Designing a minibinder for the small subunit of molybdopterin converting factor

The target is the small subunit of molybdopterin converting factor from Halobacteria. Its site spans strands, loops and a little helix, mixing nonpolar side chains and exposed backbone with positive charges.

Target sequence: MELTVYGPLRGVTGSKTASLPDVDHQASVQTVLERFVEQYPGADAQLFDDAGTLRASVRVLVDGERAAPDTPCPSTAEVSLIPAAQGG

Starting binder, 87 residues: GNIPVAAMTPAQKEKRLLRAYIPFLAAADDFLEWRRAGGTDGRERRRLKRLALRTARRFRRVAEELGTEYARGARAQERRIKAEIRQ

The two are predicted to dock like this:
Amino acid sequence: MELTVYGPLRGVTGSKTASLPDVDHQASVQTVLERFVEQYPGADAQLFDDAGTLRASVRVLVDGERAAPDTPCPSTAEVSLIPAAQGG
Amino acid sequence: GNIPVAAMTPAQKEKRLLRAYIPFLAAADDFLEWRRAGGTDGRERRRLKRLALRTARRFRRVAEELGTEYARGARAQERRIKAEIRQ
């Protein structure tokens, strides 16, 4: 599975894309993000709050459509991790 | 757009916003990564700068059309990339 990352996440991955090997074809978005953090521990605080909940400011796209953490995320999907549009 | 903003659902607004936001993120990332890597070519700097500014302006304009809750963040991000470009 390949993810496209933007903004500060690129500082963590070192590249525009990150590859996650051996993702279960029955994985949810939540599972994919947990595997991503396992491979890139520096992404944990950017994706999840202290309770382990995906931050509302983070957008995950699966095949171009915004997805919730419980959305199916097959290994063939195109996944993008997009930081918050809002700032202050 | 022919659909008035008042008729758009929150999901429709977010989709339109993301269509403008993603190109800006990519262009801004490309400029900042090029500079971080020690880029010095004046022609390449101008190309990356122009794209980042063009996409930032487009993102701000779309965000302003969608409402004040979107516009503030987009203006702040445009100011940030402009400041980065000025060094």
């Amino acid at each position: 599975m390949e993810l496209t990352v933007y903004g500060p996440l690129r500082g963590v991955t070192g590249s525009k894309t990150a590859s996650l090997p051996d993702v279960d074809h029955q994985a949810s978005v939540q599972t994919v993000l947990e595997r991503f953090v396992e491979q890139y521990p520096g992404a944990d605080a950017q994706l999840f709050d202290d309770a382990g909940t995906l931050r509302a400011s983070v957008r995950v796209l699966v095949d171009g459509e915004r997805a919730a953490p419980d959305t199916p995320c097959p290994s063939t999907a195109e996944v993008s991790l997009i930081p918050a549009a809002q700032g202050g | 757009g022919n659909i008035p903003v008042a008729a758009m659902t929150p999901a429709q607004k977010e989709k339109r916003l993301l269509r403008a936001y993603i190109p800006f993120l990519a262009a801004a990332d490309d400029f900042l990564e090029w500079r971080r890597a020690g880029g010095t070519d004046g022609r390449e700097r101008r190309r990356l700068k122009r794209l980042a500014l063009r996409t930032a302006r487009r993102f701000r304009r779309v965000a302003e059309e969608l409402g004040t809750e979107y516009a503030r963040g987009a203006r702040a991000q445009e100011r940030r990339i402009k400041a980065e470009i000025r060094q």

Every structure and binding verdict here comes from computation rather than experiment. Target residues are always marked as such, and all others are the binder's.

At the start, helix 1 makes most of the interface. E14 pairs with target R59 and R66, D29 and E33 with target R10, and D30 with target K16. Between them, Y21, I22 and L25 cover the surface around target Y6 and I82. From helix 3, Q77 hydrogen-bonds to the backbone of target A85. Each round is compared with the baseline, the best design so far.

Would E14->D tighten or loosen the predicted grip on the target? Tighten it, and this becomes the baseline. The shorter acid keeps the salt bridges to target R59 and R66, while L18 gains contact with target R59. Aspartate may let that arginine settle closer against helix 1.

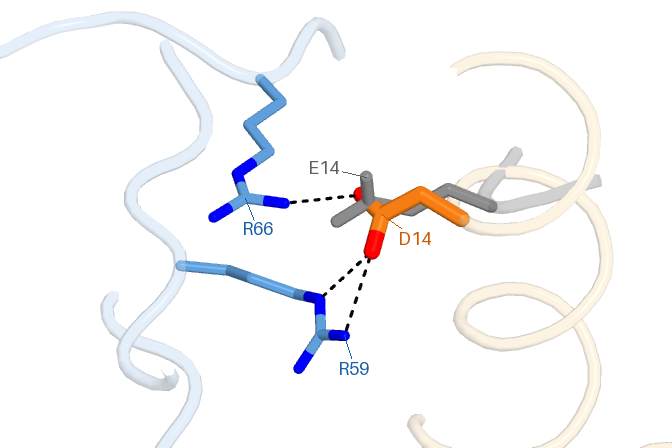
E14->D beside target R59 and R66, with the old side chain gray, the new one orange and target residues blue. Dashes in these pictures mark polar contacts in a single prediction; the description keeps to bonds found in a majority of the models.

What does Y70->F, in helix 3, do to the modelled interaction? Nothing notable, so the baseline stays. Neither ring touches the target steadily, which may be why removing the hydroxyl matters little here. D14 stops resting against target R66.

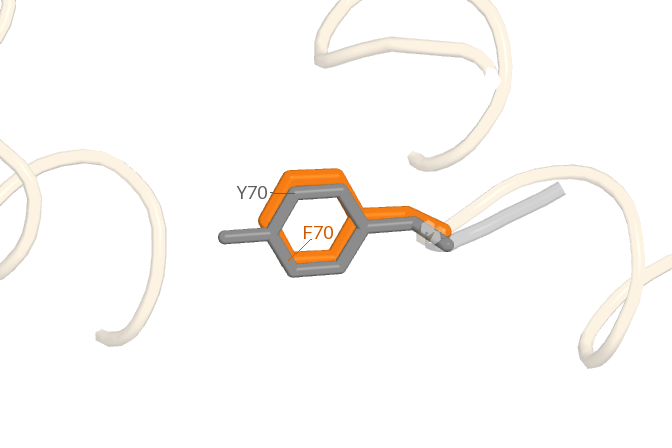
Y70->F, with no target residue near enough to draw.

If the baseline acquires G73->A in helix 3, which way would predicted binding move? Probably nowhere, and the substitution is dropped. Glycine only grazes the target's tail, A85 through G88. The added methyl meets target Q86, while D14 loses its packing with target R66.

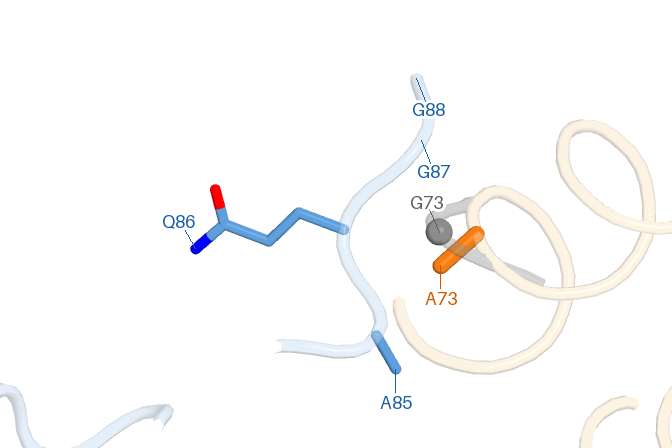
G73->A beside target A85, Q86, G87 and G88.

P10->E/Y70->F/K82->L: keep or toss? Keep, since predicted binding improves greatly. F70 now lies against target S57, R59 and A84, G73 forms a backbone hydrogen bond with target A85, and Q77 reaches target P8. Y21 gives up its hydrogen bond to target A84 and its contact with target A85.

Helix 3 thus joins the interface more fully. Positions 10 and 82 make no steady target contact before or after, yet F70 alone brought no gain, so one or both may help indirectly to seat the ring.

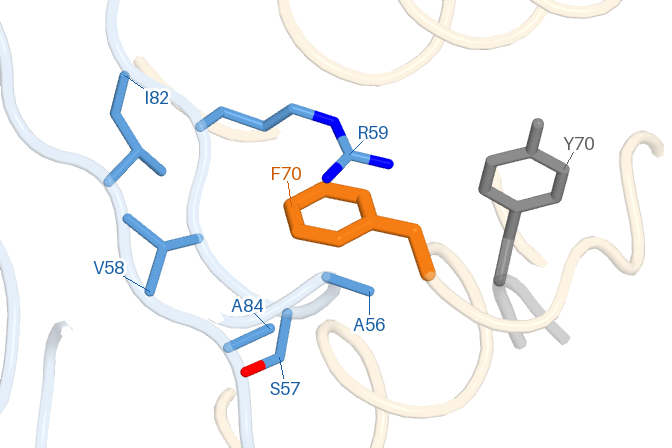
Y70->F near target S57, R59 and A84, with the old binder laid onto the new pose.

Is Q77->M enhancing, neutral or detrimental for predicted affinity? Strongly detrimental. Methionine touches target A85 instead of target P8, and F70 comes away from target S57 and R59. Y21 recovers its earlier contacts, but that does not compensate. The polar amide may help keep helix 3 in position.

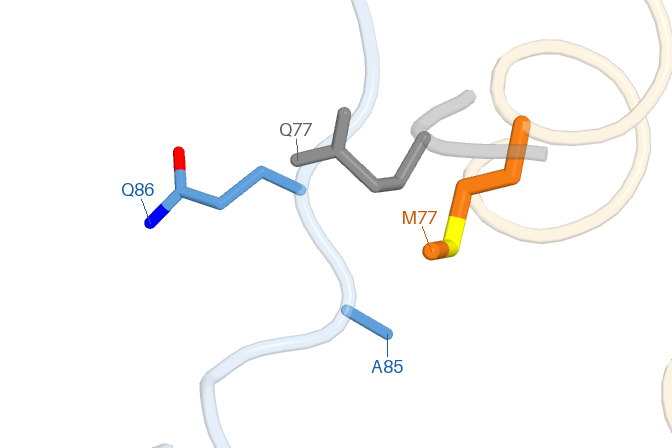
Q77->M near target A85 and Q86, with the old binder laid onto the new pose.

Would F70->R tighten or loosen the modelled grip? Loosen it, by a lot. A neutral ring can lie comfortably along target R59, whereas arginine brings a like charge close, probably repelling it. The backbone bond from G73 and the contact between Q77 and target P8 also disappear.

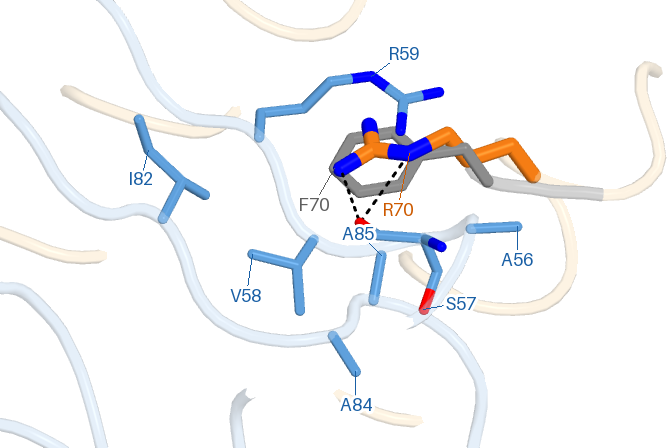
F70->R among target S57, R59, I82 and A84.

What does L18->E, in helix 1, do to the predicted interaction? It loosens it. An acid near target R59 might look attractive, but the glutamate forms no salt bridge there and rests on target L61 instead. D14 also loses its packing with target R59, suggesting that leucine helps support the arginine's nonpolar stem.

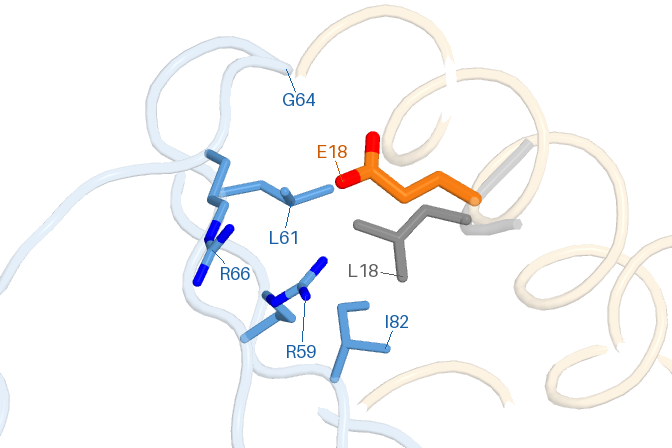
L18->E near target R59, L61, G64, R66 and I82.

With I22->H/D29->Q/F70->Y, which way would computed binding move? Sharply downward. H22 adds a hydrogen bond to target Y6, but Q29 trades the salt bridge to target R10 and the bond to target G7 for contacts with target V5, Y6 and K16. Y70 keeps the ring's neighbours, while Y21 loses its bond to target P83. The missing charge is a plausible cost, though no substitution is isolated.

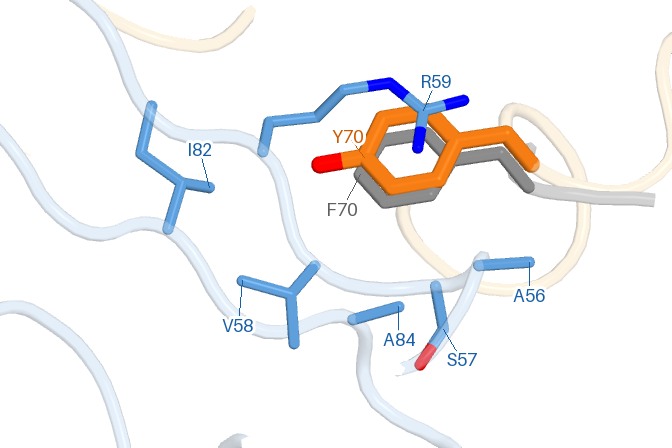
F70->Y among target S57, R59, I82 and A84.

D14->E: keep or toss? Toss, as predicted binding becomes much worse. The salt bridges to target R59 and R66 survive, but F70 leaves target S57 and G73 loses its backbone bond. In this setting, the extra methylene may disturb how helix 3 sits nearby.

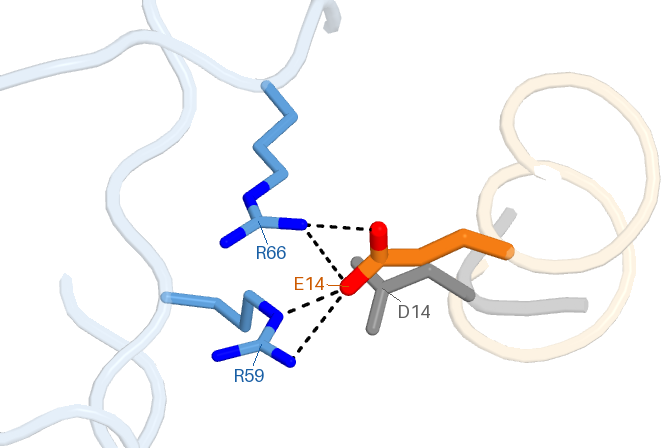
D14->E beside target R59 and R66.

Is A26->L, in helix 1, enhancing, neutral or detrimental for expected affinity? Neutral, so alanine stays. Leucine turns a glancing touch on target Y6 into steady packing, and L18 reaches target I82, but the additional nonpolar contact brings no clear benefit.

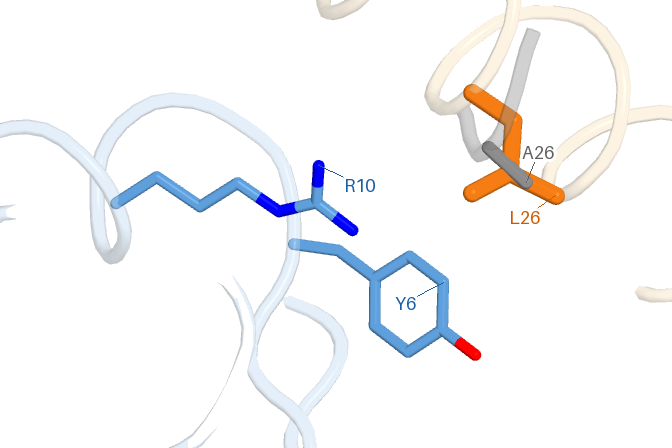
A26->L beside target Y6 and R10.

Would K15->R/A26->E/Q77->M tighten or loosen the predicted grip? Loosen it considerably. R15 fails to keep lysine's salt bridge to target E65, and E26 sets a charge against target Y6. M77 again exchanges target P8 for target A85, and G73 loses its backbone bond. Methionine was harmful alone, so it may account for much of the drop.

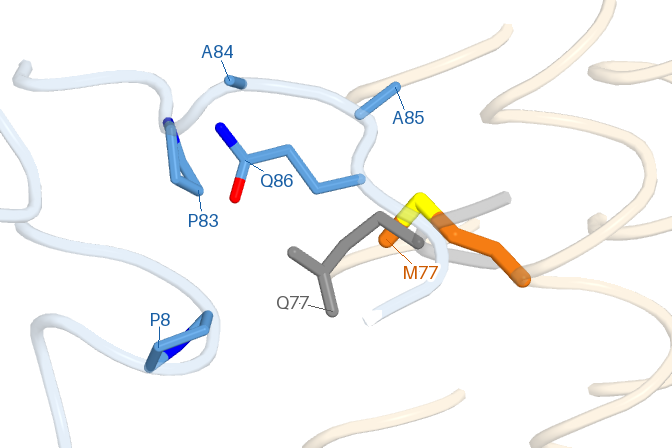
Q77->M near target P8, P83, A84, A85 and Q86.

What does F70->E do to the modelled interaction? It loosens it greatly. Despite its opposite charge, glutamate hardly reaches target R59, and the ring's packing is gone. The binder shifts, breaking the links from Y21 to target P83, E33 to target R10 and G73 to target A85. With either charge failing here, nonpolar shape seems to matter more.

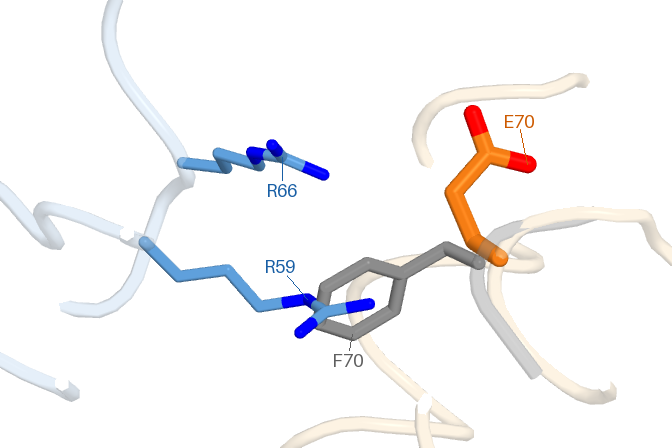
F70->E near target R59 and R66, with the old binder laid onto the new pose.

If the baseline takes on L18->D/D29->T/G73->W, where would predicted binding go? Steeply downward. The binder cannot be placed reliably, so there are no new contacts to explain the loss. Chemically, the round removes a leucine from target R59 and an acid from target R10, and adds bulk where the backbones meet at target A85.

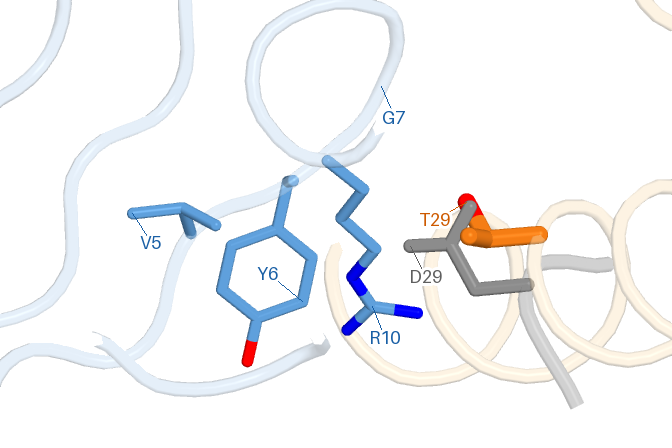
D29->T near target V5, Y6, G7 and R10.

D14->E/E33->D/R60->E: keep or toss? Either, as predicted binding is about the same, and the baseline stays. E14 and D33 preserve the salt bridges at their positions, L18 leaves target R59, and position 60 in helix 2 has no steady target contact. The contacts do not explain why E14 is tolerated in this company.

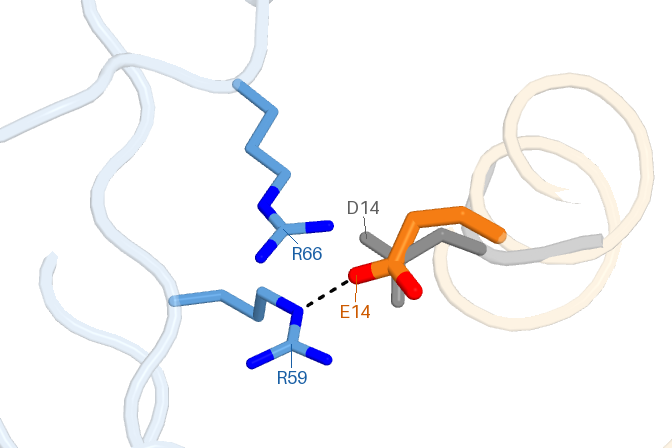
D14->E with target R59 and R66.

Is D14->E/Y21->W/E33->D enhancing, neutral or detrimental for computed affinity? Very detrimental. The acids keep their partners, and tryptophan still bonds to the backbone of target P83, but it rests on target A84 instead of target I82. F70, G73 and Q77 all lose contacts. The larger ring may displace helix 3, although E14 alone produced similar losses.

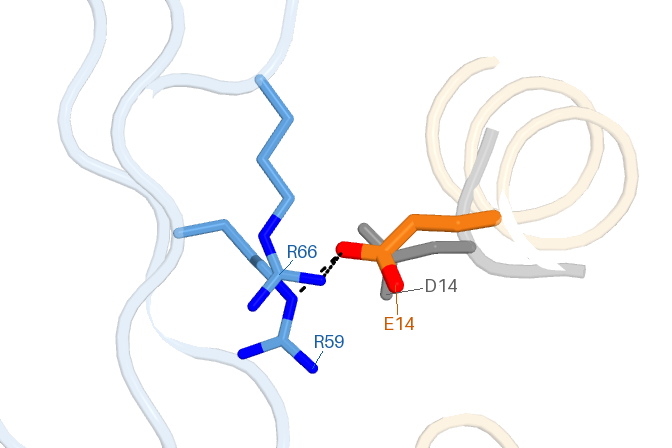
D14->E next to target R59 and R66.

Would F70->Y alone tighten or loosen the predicted grip? Loosen it severely. The variant has no dependable placement, so the cause is uncertain, but a hydroxyl may be awkward to accommodate against target S57, R59 and A84. A difference that was immaterial while the ring was away from the target now matters.

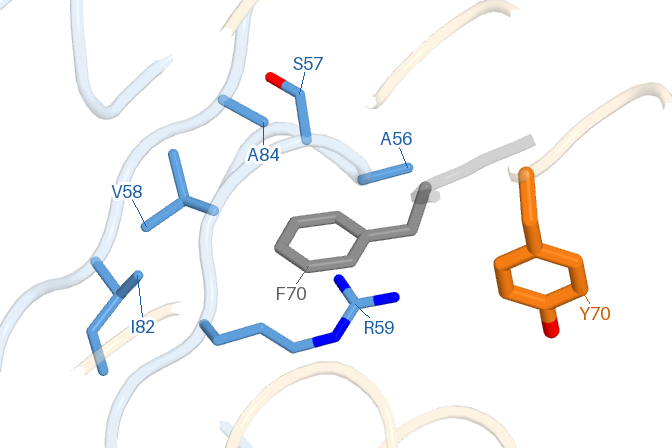
F70->Y near target S57, R59 and A84, with the variant laid onto the earlier design's pose.

What does G73->A do to the modelled interaction on this baseline? It tightens it, and alanine is carried forward. The backbone bond to target A85 persists, while Q77 gains contact with that residue and L18 with target I82. Alanine favors a helix more than glycine does, so it may steady a bond that was absent when this substitution was first tried.

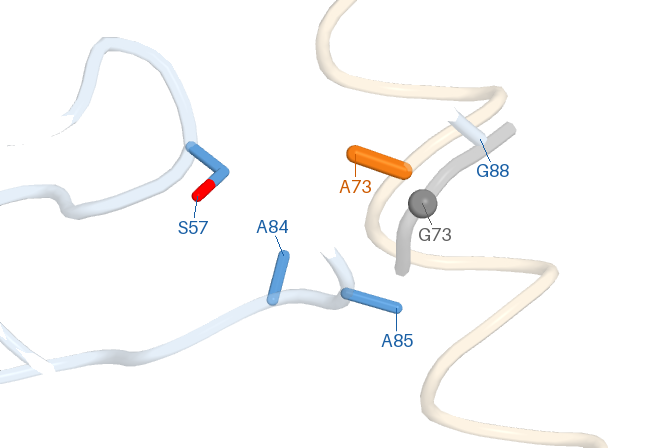
G73->A near target S57, A84, A85 and G88.

If the baseline acquires G67->R, in the loop before helix 3, which way would predicted binding move? Far downward. Neither residue holds a target contact, yet packing is lost between F70 and target S57, D14 and target R59, and L18 and target I82. Gains at Y21 and L25 do not offset this. Glycine may permit a turn that positions the helices.

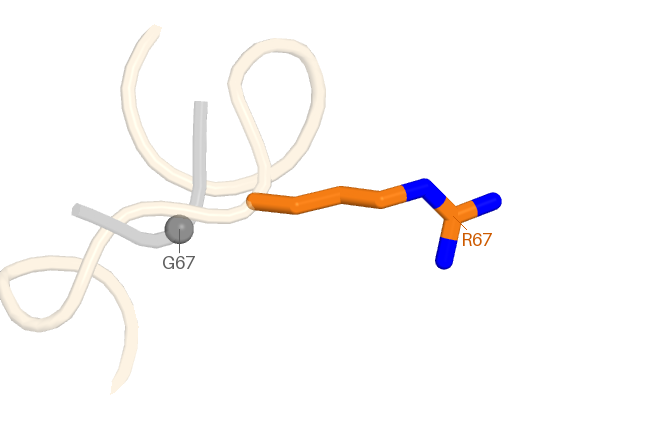
G67->R, with no target residue near enough to draw.

D14->E, now alongside A73: keep or toss? Toss, because predicted binding falls a long way. The salt bridges remain, but L18 loses target R59, reversing the contact gained in the first round. Acids with the same partners evidently need not be interchangeable.

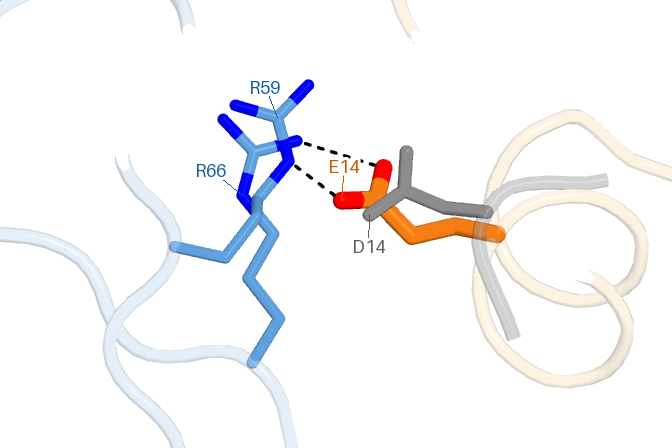
D14->E alongside target R59 and R66.

The best design overall carries P10->E/E14->D/Y70->F/G73->A/K82->L. It is predicted to bind far better than the start, and its interface is modelled with confidence.

Final sequence: GNIPVAAMTEAQKDKRLLRAYIPFLAAADDFLEWRRAGGTDGRERRRLKRLALRTARRFRRVAEELGTEFARAARAQERRILAEIRQ

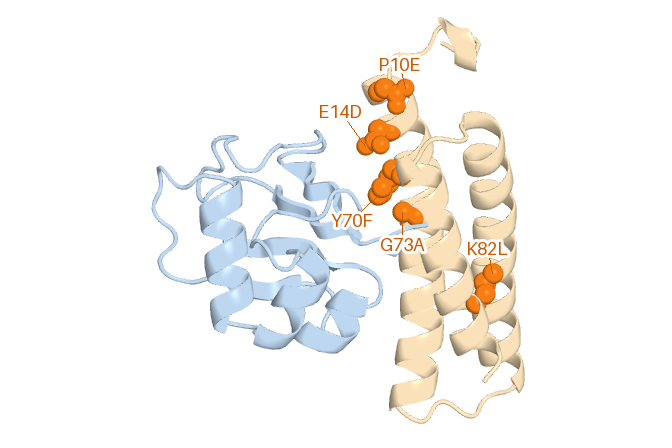
The final complex, with the target pale blue, the binder pale orange and side chains that differ from the start as orange spheres.

The predictions favor a first helix with a nonpolar middle and charged flanks. L18, Y21, I22 and L25 cover target R59, I82 and Y6, with Y21 also bonding to the backbone of target P83. Acids at 29, 30 and 33 face target R10 and K16, and K15 meets target E65. Against target R59 and R66, position 14 generally does better with aspartate than glutamate.

On helix 3, they favor phenylalanine at 70 against target S57, R59 and A84, alanine at 73 beside target A85, and glutamine at 77 against target P8. These preferences appear with E10 and L82 present and glycine at 67. They argue against a charge or hydroxyl at 70, an acid at 18, methionine at 77 and arginine at 67. A nearby target arginine is not reason enough to add an acid, since target R59 appears to need nonpolar neighbours as well as a salt bridge.